A glutamate on a helix of the target, a YCII-related domain-containing protein, sat beside a small hydrophobic patch and an accessible strand edge. The starting nanobody (VHH) was modelled across all three. Every structure and binding effect described here was inferred by computation, and none was measured.

Target sequence: MQFLILGKDGKDEKAAERRLAVREQHLKLGDEMEESGERWYGCVMLDEDGKMVGSMAVMDFPSVRELNTWLEKEPYVVGKVWETVEVFKCNVKRPWKFNRPQSFFEEREKFLKK

Starting nanobody: QVQLQESGGGLVQPGGSLRLSCAASGFTFSDSLMSWVRQAPGKGLEVVSDISSDGDNIYYADSVRGRFTISRDNAKNTLYLQMNSLKPEDTAVYYCAKRRFGIGKPSGYYRGPGTQVTVSS

Predicted complex (target, then binder):
């Protein structure tokens, strides 16, 4: 299942400090999940002055349960960088443009047979 | 099914202390970010404090920082809030909460029935 995640940063004076405090952990987890095939795409959302105000991610999980397991451990959720999170089920166009290892497809097949 | 049950509220004088507890079941508590939220009379919900699954990341609202301490015992599936130096402004219903990530809606909370804390002379 493919999901669009919108994380909106807090608007308080310390919001940028919270993002910086956990950014390395966030990027590390994102890189690991891209390598294993769950994370397809992402960007930082900016305001009109170029200030970071949130994040977008396109993720692929077997179900909402695995999505929620990820969100419970996501450094930007845990570190209160994203004040709110919205999740949409989506159909990503041209999914063949996203490289995923053979192990991703094998694990997904095992999961669906359970 | 997420089940949360708060206890330990009551009436206390300004400057007093209370310790809230929350028994959790129906989910893997040790993997979950947990929260205390409160609702004062006539006001919306305020997040008082958050604690990460391993206890290493903690958030406090500015209104309670230095007076309240969140903790958890993963072996007992229990969340705690130690409230010291209580003020009349802390009067609220306090809820144990778990983040809920709903499809097509902003994130919210599963919460228990709450426990009343009243700080008055």
């Amino acid at each position: 299942m493919q999901f669009l995640i919108l994380g909106k940063d807090g608007k308080d004076e310390k919001a940028a400090e919270r993002r910086l405090a956990v950014r390395e952990q966030h990027l590390k987890l994102g890189d690991e999940m891209e390598e294993s095939g769950e994370r397809w795409y992402g960007c930082v959302m900016l305001d009109e002055d170029g200030k970071m105000v949130g994040s977008m991610a396109v993720m692929d999980f077997p179900s909402v349960r695995e999505l929620n397991t990820w969100l419970e451990k996501e450094p930007y959720v845990v570190g209160k960088v994203w004040e709110t999170v919205e999740v949409f089920k989506c159909n990503v166009k041209r999914p063949w443009k996203f490289n995923r290892p053979q192990s991703f497809f094998e694990e997904r097949e095992k999961f669906l047979k359970k | 099914q997420v089940q949360l049950q708060e206890s330990g509220g009551g009436l206390v004088q300004p400057g007093g202390s209370l310790r809230l507890s929350c028994a959790a079941s129906g989910f893997t508590f040790s993997d979950s970010l947990m929260s205390w939220v409160r609702q004062a009379p006539g006001k919306g919900l305020e997040v008082v404090s958050d604690i990460s699954s391993d206890g290493d990341n903690i958030y406090y609202a500015d209104s309670v920082r230095g007076r309240f301490t969140i903790s958890r015992d993963n072996a007992k599936n229990t969340l705690y809030l130690q409230m010291n130096s209580l003020k009349p402004e802390d009067t609220a219903v306090y809820y144990c909460a778990k983040r809920r990530f709903g499809i097509g809606k902003p994130s919210g909370y599963y919460r228990g029935p709450g426990t009343q804390v009243t700080v008055s002379s």

Numbering runs sequentially along each chain, not by an antibody scheme, and residues belong to the binder unless marked as the target's. At the outset, Leu33 and Lys98 engaged the glutamate, target Glu72, while Asp50 paired with target Lys80. In CDR3, Gly104 and Ser107 made backbone hydrogen bonds to target Val87 and Val85.

## Variant 1: position 32

The variant with histidine in place of Ser32 was predicted to bind more weakly than the parent sequence. This CDR1 serine had only grazed target Glu72. The variant gave no reliable pose, so contacts could not explain the decline.

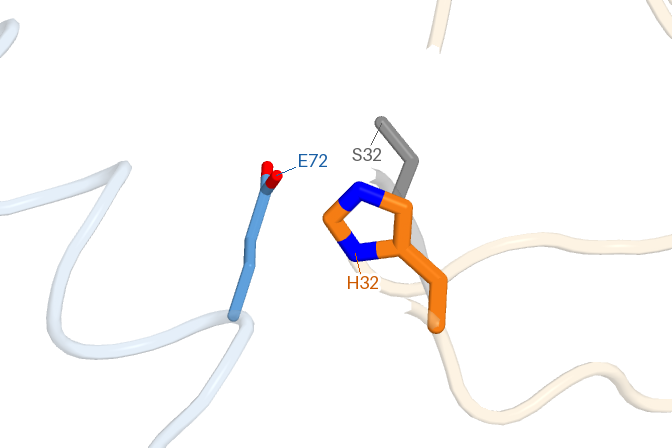
Histidine (orange) in place of Ser32 (gray), with target Glu72 in blue. Here and below, any dashes link polar atoms that lie close in one sampled model; the discussion ignores those that don't recur across predictions.

## Variant 2: positions 32 and 106

Given histidine in place of Ser32 and tyrosine in place of Pro106, predicted binding dropped sharply. Ser32 had brushed target Glu72 and Pro106, in CDR3, had rested against target Glu86, but neither replacement could be placed with confidence. The fall exceeded that for histidine alone, suggesting an added cost from tyrosine.

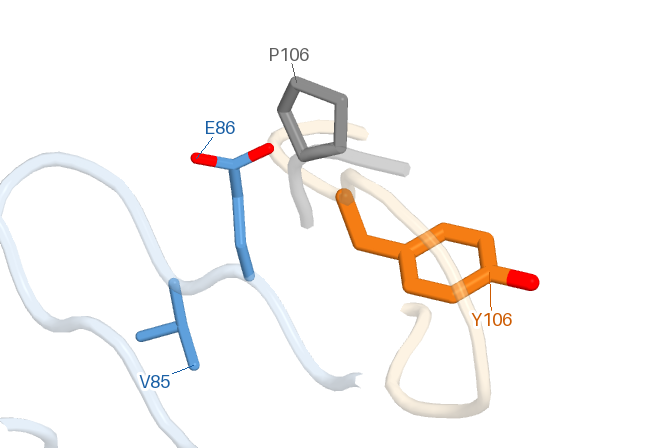
Tyrosine in place of Pro106, with target Val85 and Glu86.

## Variant 3: positions 57 and 105

The model said phenylalanine in place of Asn57 and aspartate in place of Lys105 greatly weakened the interface. Asn57, in CDR2, had leaned on target Val78, while Lys105, in CDR3, had skimmed target Val85 and Glu86. No dependable pose emerged. Crowding by the ring or repulsion between aspartate and target Glu86 could have contributed.

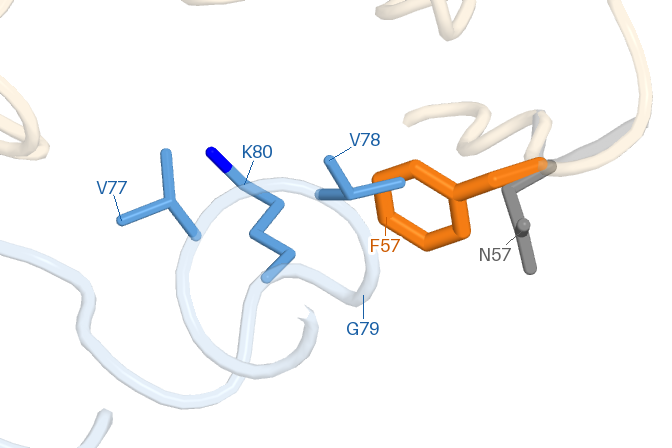
Phenylalanine in place of Asn57, overlaid on the parent pose, with target Val77 through Lys80.

## Variant 4: positions 99 and 106

With alanine in place of Arg99 and arginine in place of Pro106, the variant was expected to bind on par with the parent sequence, which was retained. Alanine gave up Arg99's marginal contacts, and Arg106 lay against target Glu86 as proline had. Outside CDR3, Leu33 traded packing against target Val77 for Glu72, and Asp50 settled against target Val78 and Lys80.

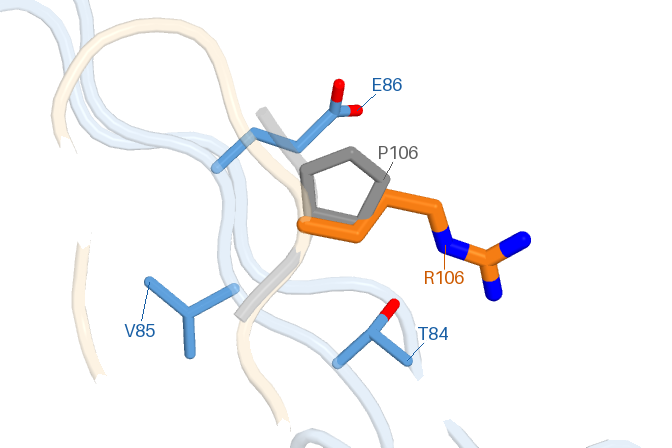
Arginine in place of Pro106, with target Thr84, Val85 and Glu86.

## Variant 5: position 108

Given tyrosine in place of Gly108, computed binding fell steeply. The glycine had made no lasting target contact, and the variant had no trustworthy pose. Glycine permits backbone angles that other residues resist, so CDR3 may have needed it for shape.

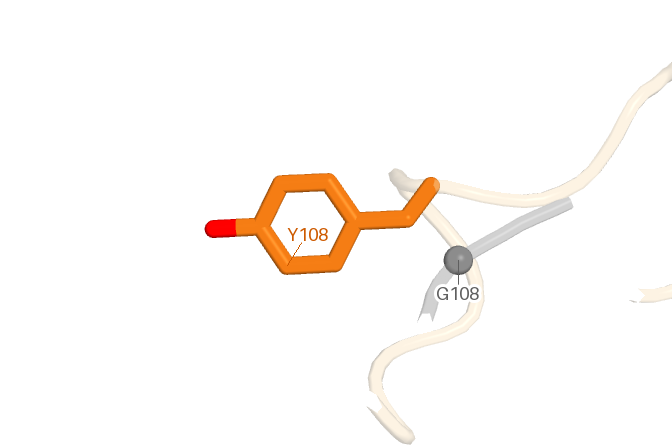
Tyrosine in place of Gly108, overlaid on the parent pose, with no target residue near enough to draw.

## Variant 6: position 106

In the model, tyrosine in place of Pro106 on its own weakened the interface. No convincing pose replaced the one in which proline met target Glu86. Since arginine had been tolerated here alongside Ala99, the bulky ring seemed a likelier cause than the loss of proline itself.

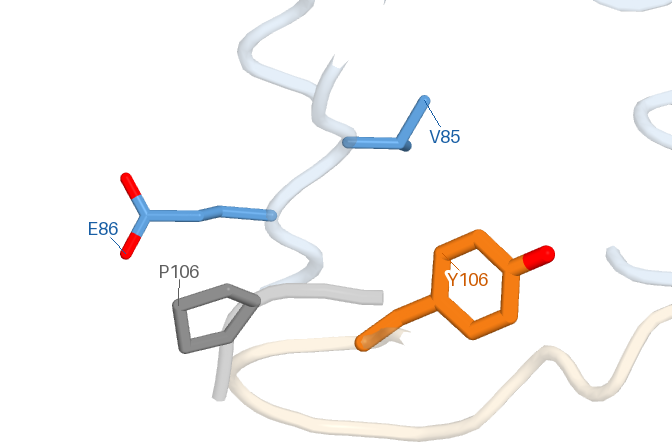
Tyrosine in place of Pro106, beside target Val85 and Glu86.

## Variant 7: positions 33 and 101

The variant with histidine in place of Leu33 and leucine in place of Phe101 was predicted to bind far more weakly than the parent sequence. Leu33 had covered target Val77 and Val78, and Phe101 target Leu71 and Val85. A more polar residue in CDR1 and a smaller one in CDR3 plausibly covered this patch less well, though the pose was uncertain and the effects inseparable.

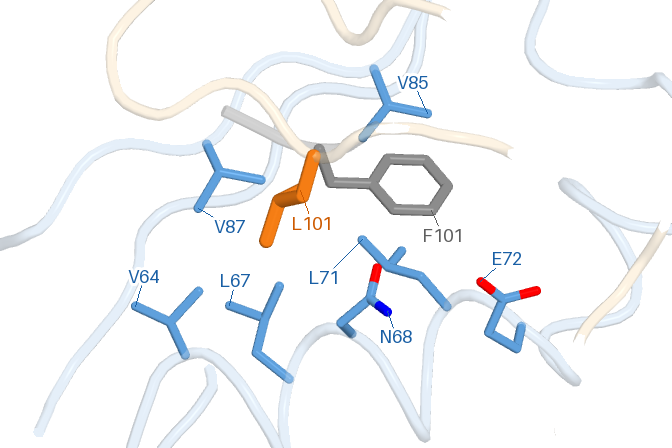
Leucine in place of Phe101, with target residues including Leu71, Glu72 and Val85.

## Variant 8: position 99

Given methionine in place of Arg99, predicted binding rose, and this variant became the parent sequence. Arginine had only brushed target Glu72, Val77, Glu83 and Val85, whereas methionine packed against target Val77. Leu33 gained packing against target Glu72, and Asp50 against target Val78 and Lys80, while Asn57 left target Val78. The same Leu33 and Asp50 gains had brought no net benefit in variant 4, which pointed to methionine's flexible, nonpolar reach as the useful feature.

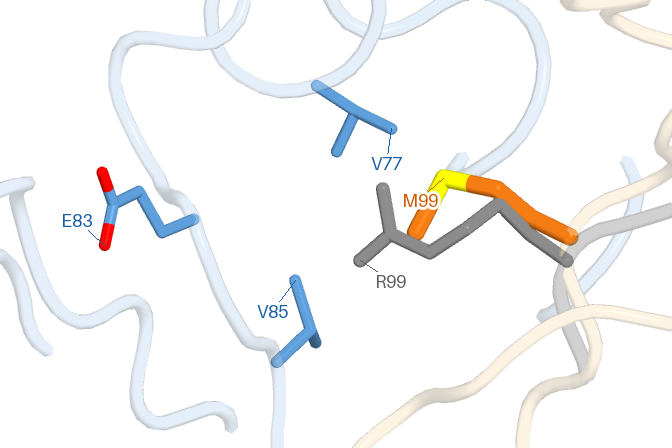
Methionine in place of Arg99, with target Val77, Glu83 and Val85.

## Variant 9: positions 32 and 53

The model said histidine in place of Ser32 and proline in place of Ser53 strengthened the interface, and both joined Met99 in the parent sequence. Ser32 had by now formed a hydrogen bond to target Glu72; histidine kept it and added packing. In CDR2, Pro53 pressed against the same glutamate, where serine had made no stable contact. Lys98 lost its salt bridge to that residue. Histidine had been unfavorable in variant 1, so the gain may have come from proline or from histidine's changed surroundings.

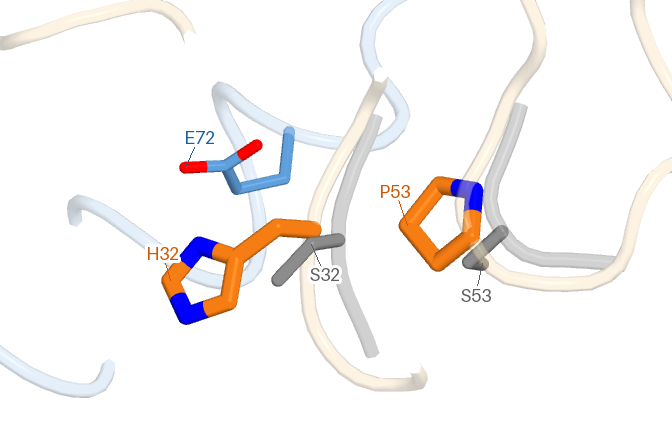
Histidine in place of Ser32 and proline in place of Ser53, with target Glu72.

## Variant 10: positions 50 and 107

With serine in place of Asp50 and aspartate in place of Ser107, the variant was expected to bind more weakly than the parent sequence. Ser50, in CDR2, lost the salt bridge to target Lys80 and scarcely reached target Val78. Asp107 lost serine's packing and hydrogen bonds at target Val85; unlike a hydroxyl, a carboxylate cannot donate a hydrogen bond. Contacts from Asp62, Pro106 and Tyr109 also disappeared, and neither mutation could be blamed alone.

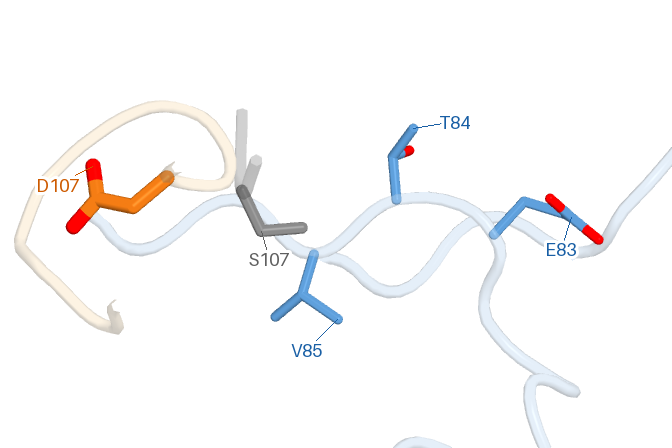
Aspartate in place of Ser107, with target Glu83, Thr84 and Val85.

## Variant 11: position 105

Given serine in place of Lys105, computed binding stayed about level, and the mutation was not kept. Both residues merely skirted target Val85 and Glu86, suggesting that the positive charge added little despite the nearby glutamate.

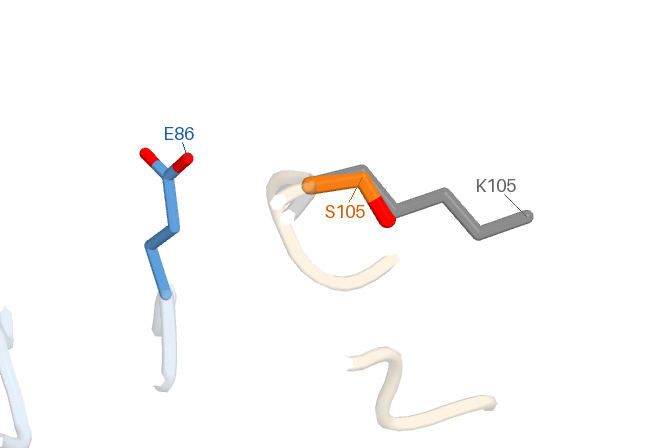
Serine in place of Lys105, with target Glu86.

## Variant 12: positions 101 and 109

In the model, proline in place of Phe101 and leucine in place of Tyr109 severely weakened the interface, leaving no reliable pose. Phe101 had lain against target Leu71, Glu72 and Val77, and Tyr109 had hydrogen-bonded to target Lys80. Losing the phenyl ring, losing the hydroxyl or constraining CDR3 could each have mattered.

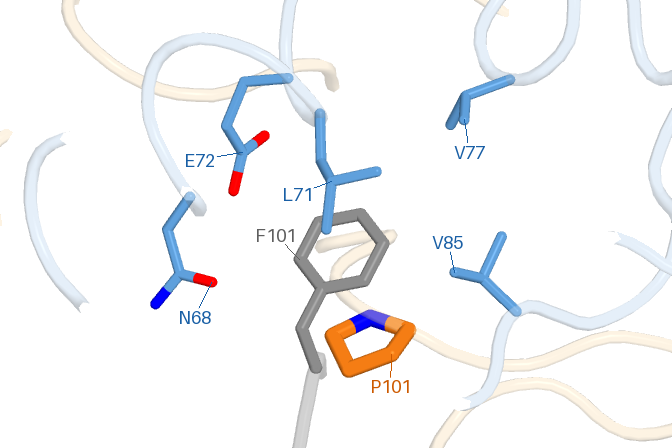
Proline in place of Phe101, overlaid on the parent pose, with target residues including Leu71, Glu72 and Val77.

## Variant 13: position 33

The variant with proline in place of Leu33 was predicted to bind far more weakly than the parent sequence. Proline still touched target Glu72 but lost the backbone hydrogen bond, consistent with its lack of an amide hydrogen. It also failed to cover target Val77 and Val78. Asp50, Ser52 and Pro53 lost packing too, and the return of Lys98's salt bridge did not compensate.

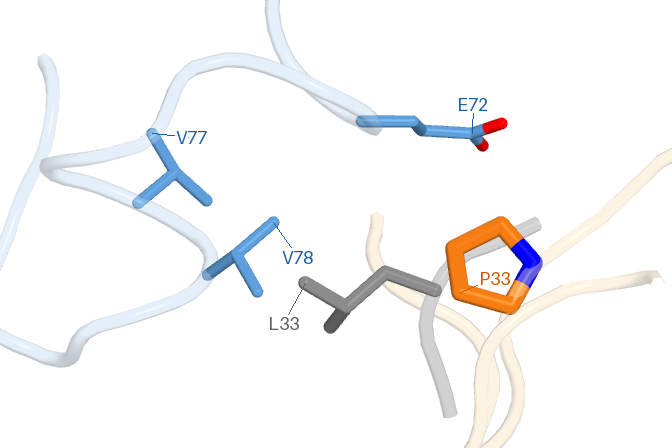
Proline in place of Leu33, with target Glu72, Val77 and Val78.

## Variant 14: position 101

Given tyrosine in place of Phe101, predicted binding dropped sharply. The ring stayed against target Leu71 and Glu72 but exchanged target Val77 for Asn68. Met99 also left target Val77, His32 lost its hydrogen bond, and Pro106 came off target Glu86. Accommodating the hydroxyl probably shifted the ring and disturbed the wider interface.

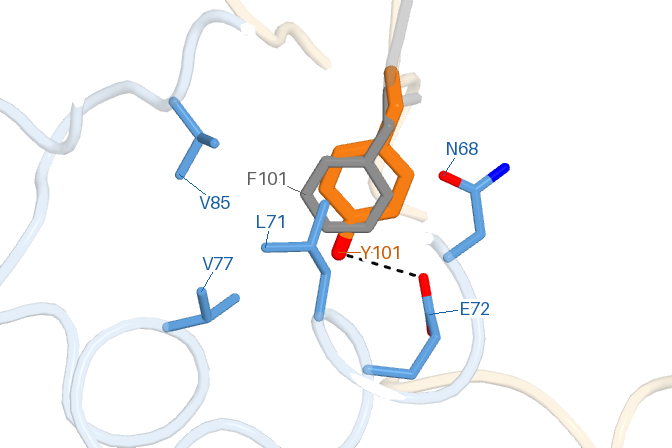
Tyrosine in place of Phe101, with target Asn68, Leu71, Glu72, Val77 and Val85.

## Variant 15: positions 31 and 32

The model said histidine in place of Asp31 and tyrosine in place of His32 greatly weakened the interface. Position 31 remained at the fringe of target Glu72, while Tyr32 packed against it without histidine's hydrogen bond. More distant salt bridges, from Asp50 to target Lys80 and Asp62 to target Lys14, also broke, hinting that the CDR1 pair had shifted the whole binder.

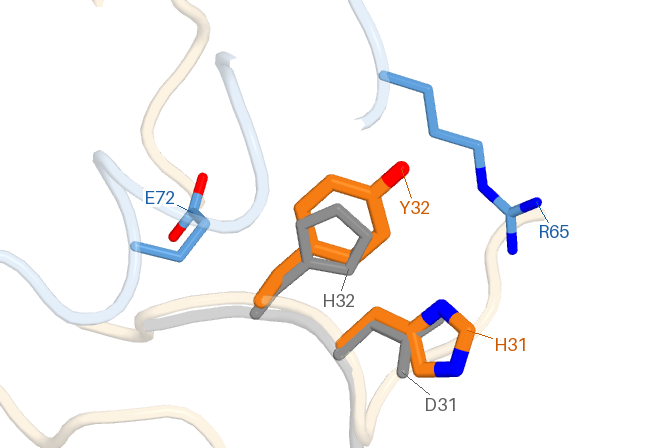
Histidine in place of Asp31 and tyrosine in place of His32, with target Arg65 and Glu72.

## Variant 16: positions 58 and 106

With methionine in place of Ile58 and asparagine in place of Pro106, the variant was expected to bind more weakly than the parent sequence. Position 58, in CDR2, hardly met target Val78 either way. Asn106 gained a backbone hydrogen bond to target Val85 but gave up packing against target Glu86. That may have been a poor trade, though the mutations were not tried separately.

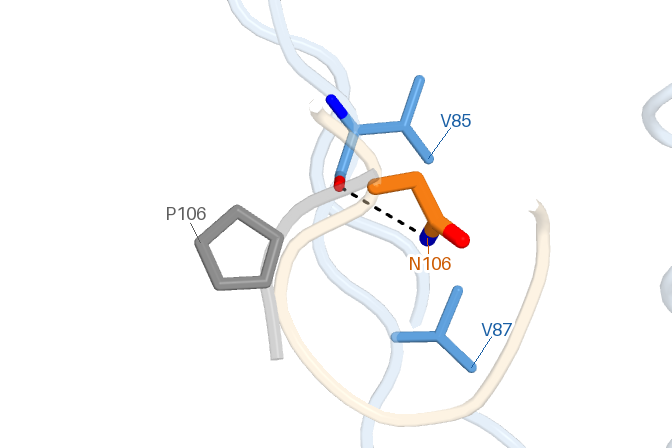
Asparagine in place of Pro106, with the parent overlaid on the new pose, beside target Val85 and Val87.

## Variant 17: position 50

Given leucine in place of Asp50, computed binding stayed about level, and the parent sequence was retained. Leucine preserved packing against target Val78 and Lys80, although the salt bridge and Tyr109's hydrogen bond to that lysine vanished. Nonpolar contact apparently could stand in for charge pairing here.

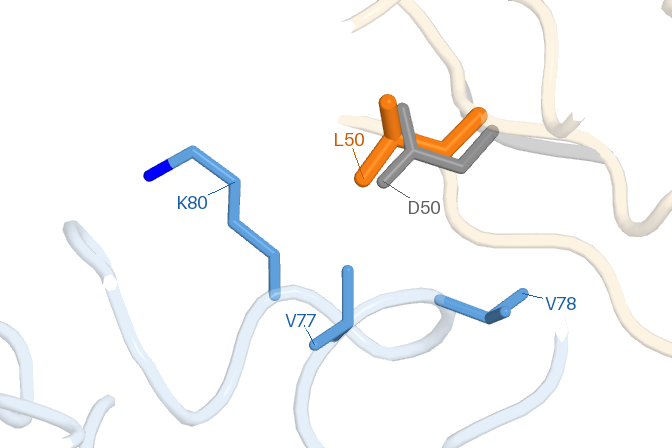
Leucine in place of Asp50, with target Val77, Val78 and Lys80.

## What the predictions favored

The best design was variant 9, carrying His32, Pro53 and Met99. Its predicted binding was far better than the starting nanobody's, with moderate confidence in the modelled interface.

Final sequence: QVQLQESGGGLVQPGGSLRLSCAASGFTFSDHLMSWVRQAPGKGLEVVSDISPDGDNIYYADSVRGRFTISRDNAKNTLYLQMNSLKPEDTAVYYCAKMRFGIGKPSGYYRGPGTQVTVSS

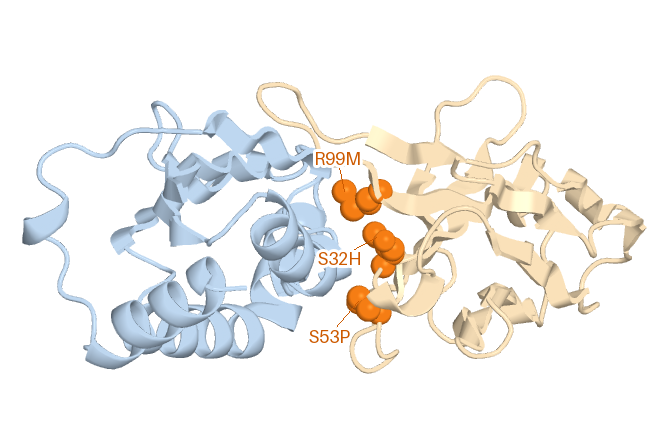
The final complex, with the target pale blue, the binder pale orange and the side chains changed from the start as orange spheres.

The predictions favored nonpolar cover over target Leu71, Val77 and Val78, supplied by leucine at binder position 33, methionine at 99 and phenylalanine at 101. Around target Glu72, they favored hydrogen bonds from His32 and the Leu33 backbone plus packing from Pro53, although His32 and Pro53 were shown to help only as a pair alongside Met99.

Along the target strand, the best design kept backbone pairing through Gly104 and Ser107, with packing from Ile103 and Pro106. Position 50 appeared to need a side chain reaching target Val78 and Lys80, charged or not, and the charge at 105 was dispensable.

The clearest mutations to avoid were proline at 33 and tyrosine at 101, 106 or 108. Overall, the predictions favored close nonpolar fit and intact hydrogen bonds over added aromatic bulk or the preservation of every salt bridge.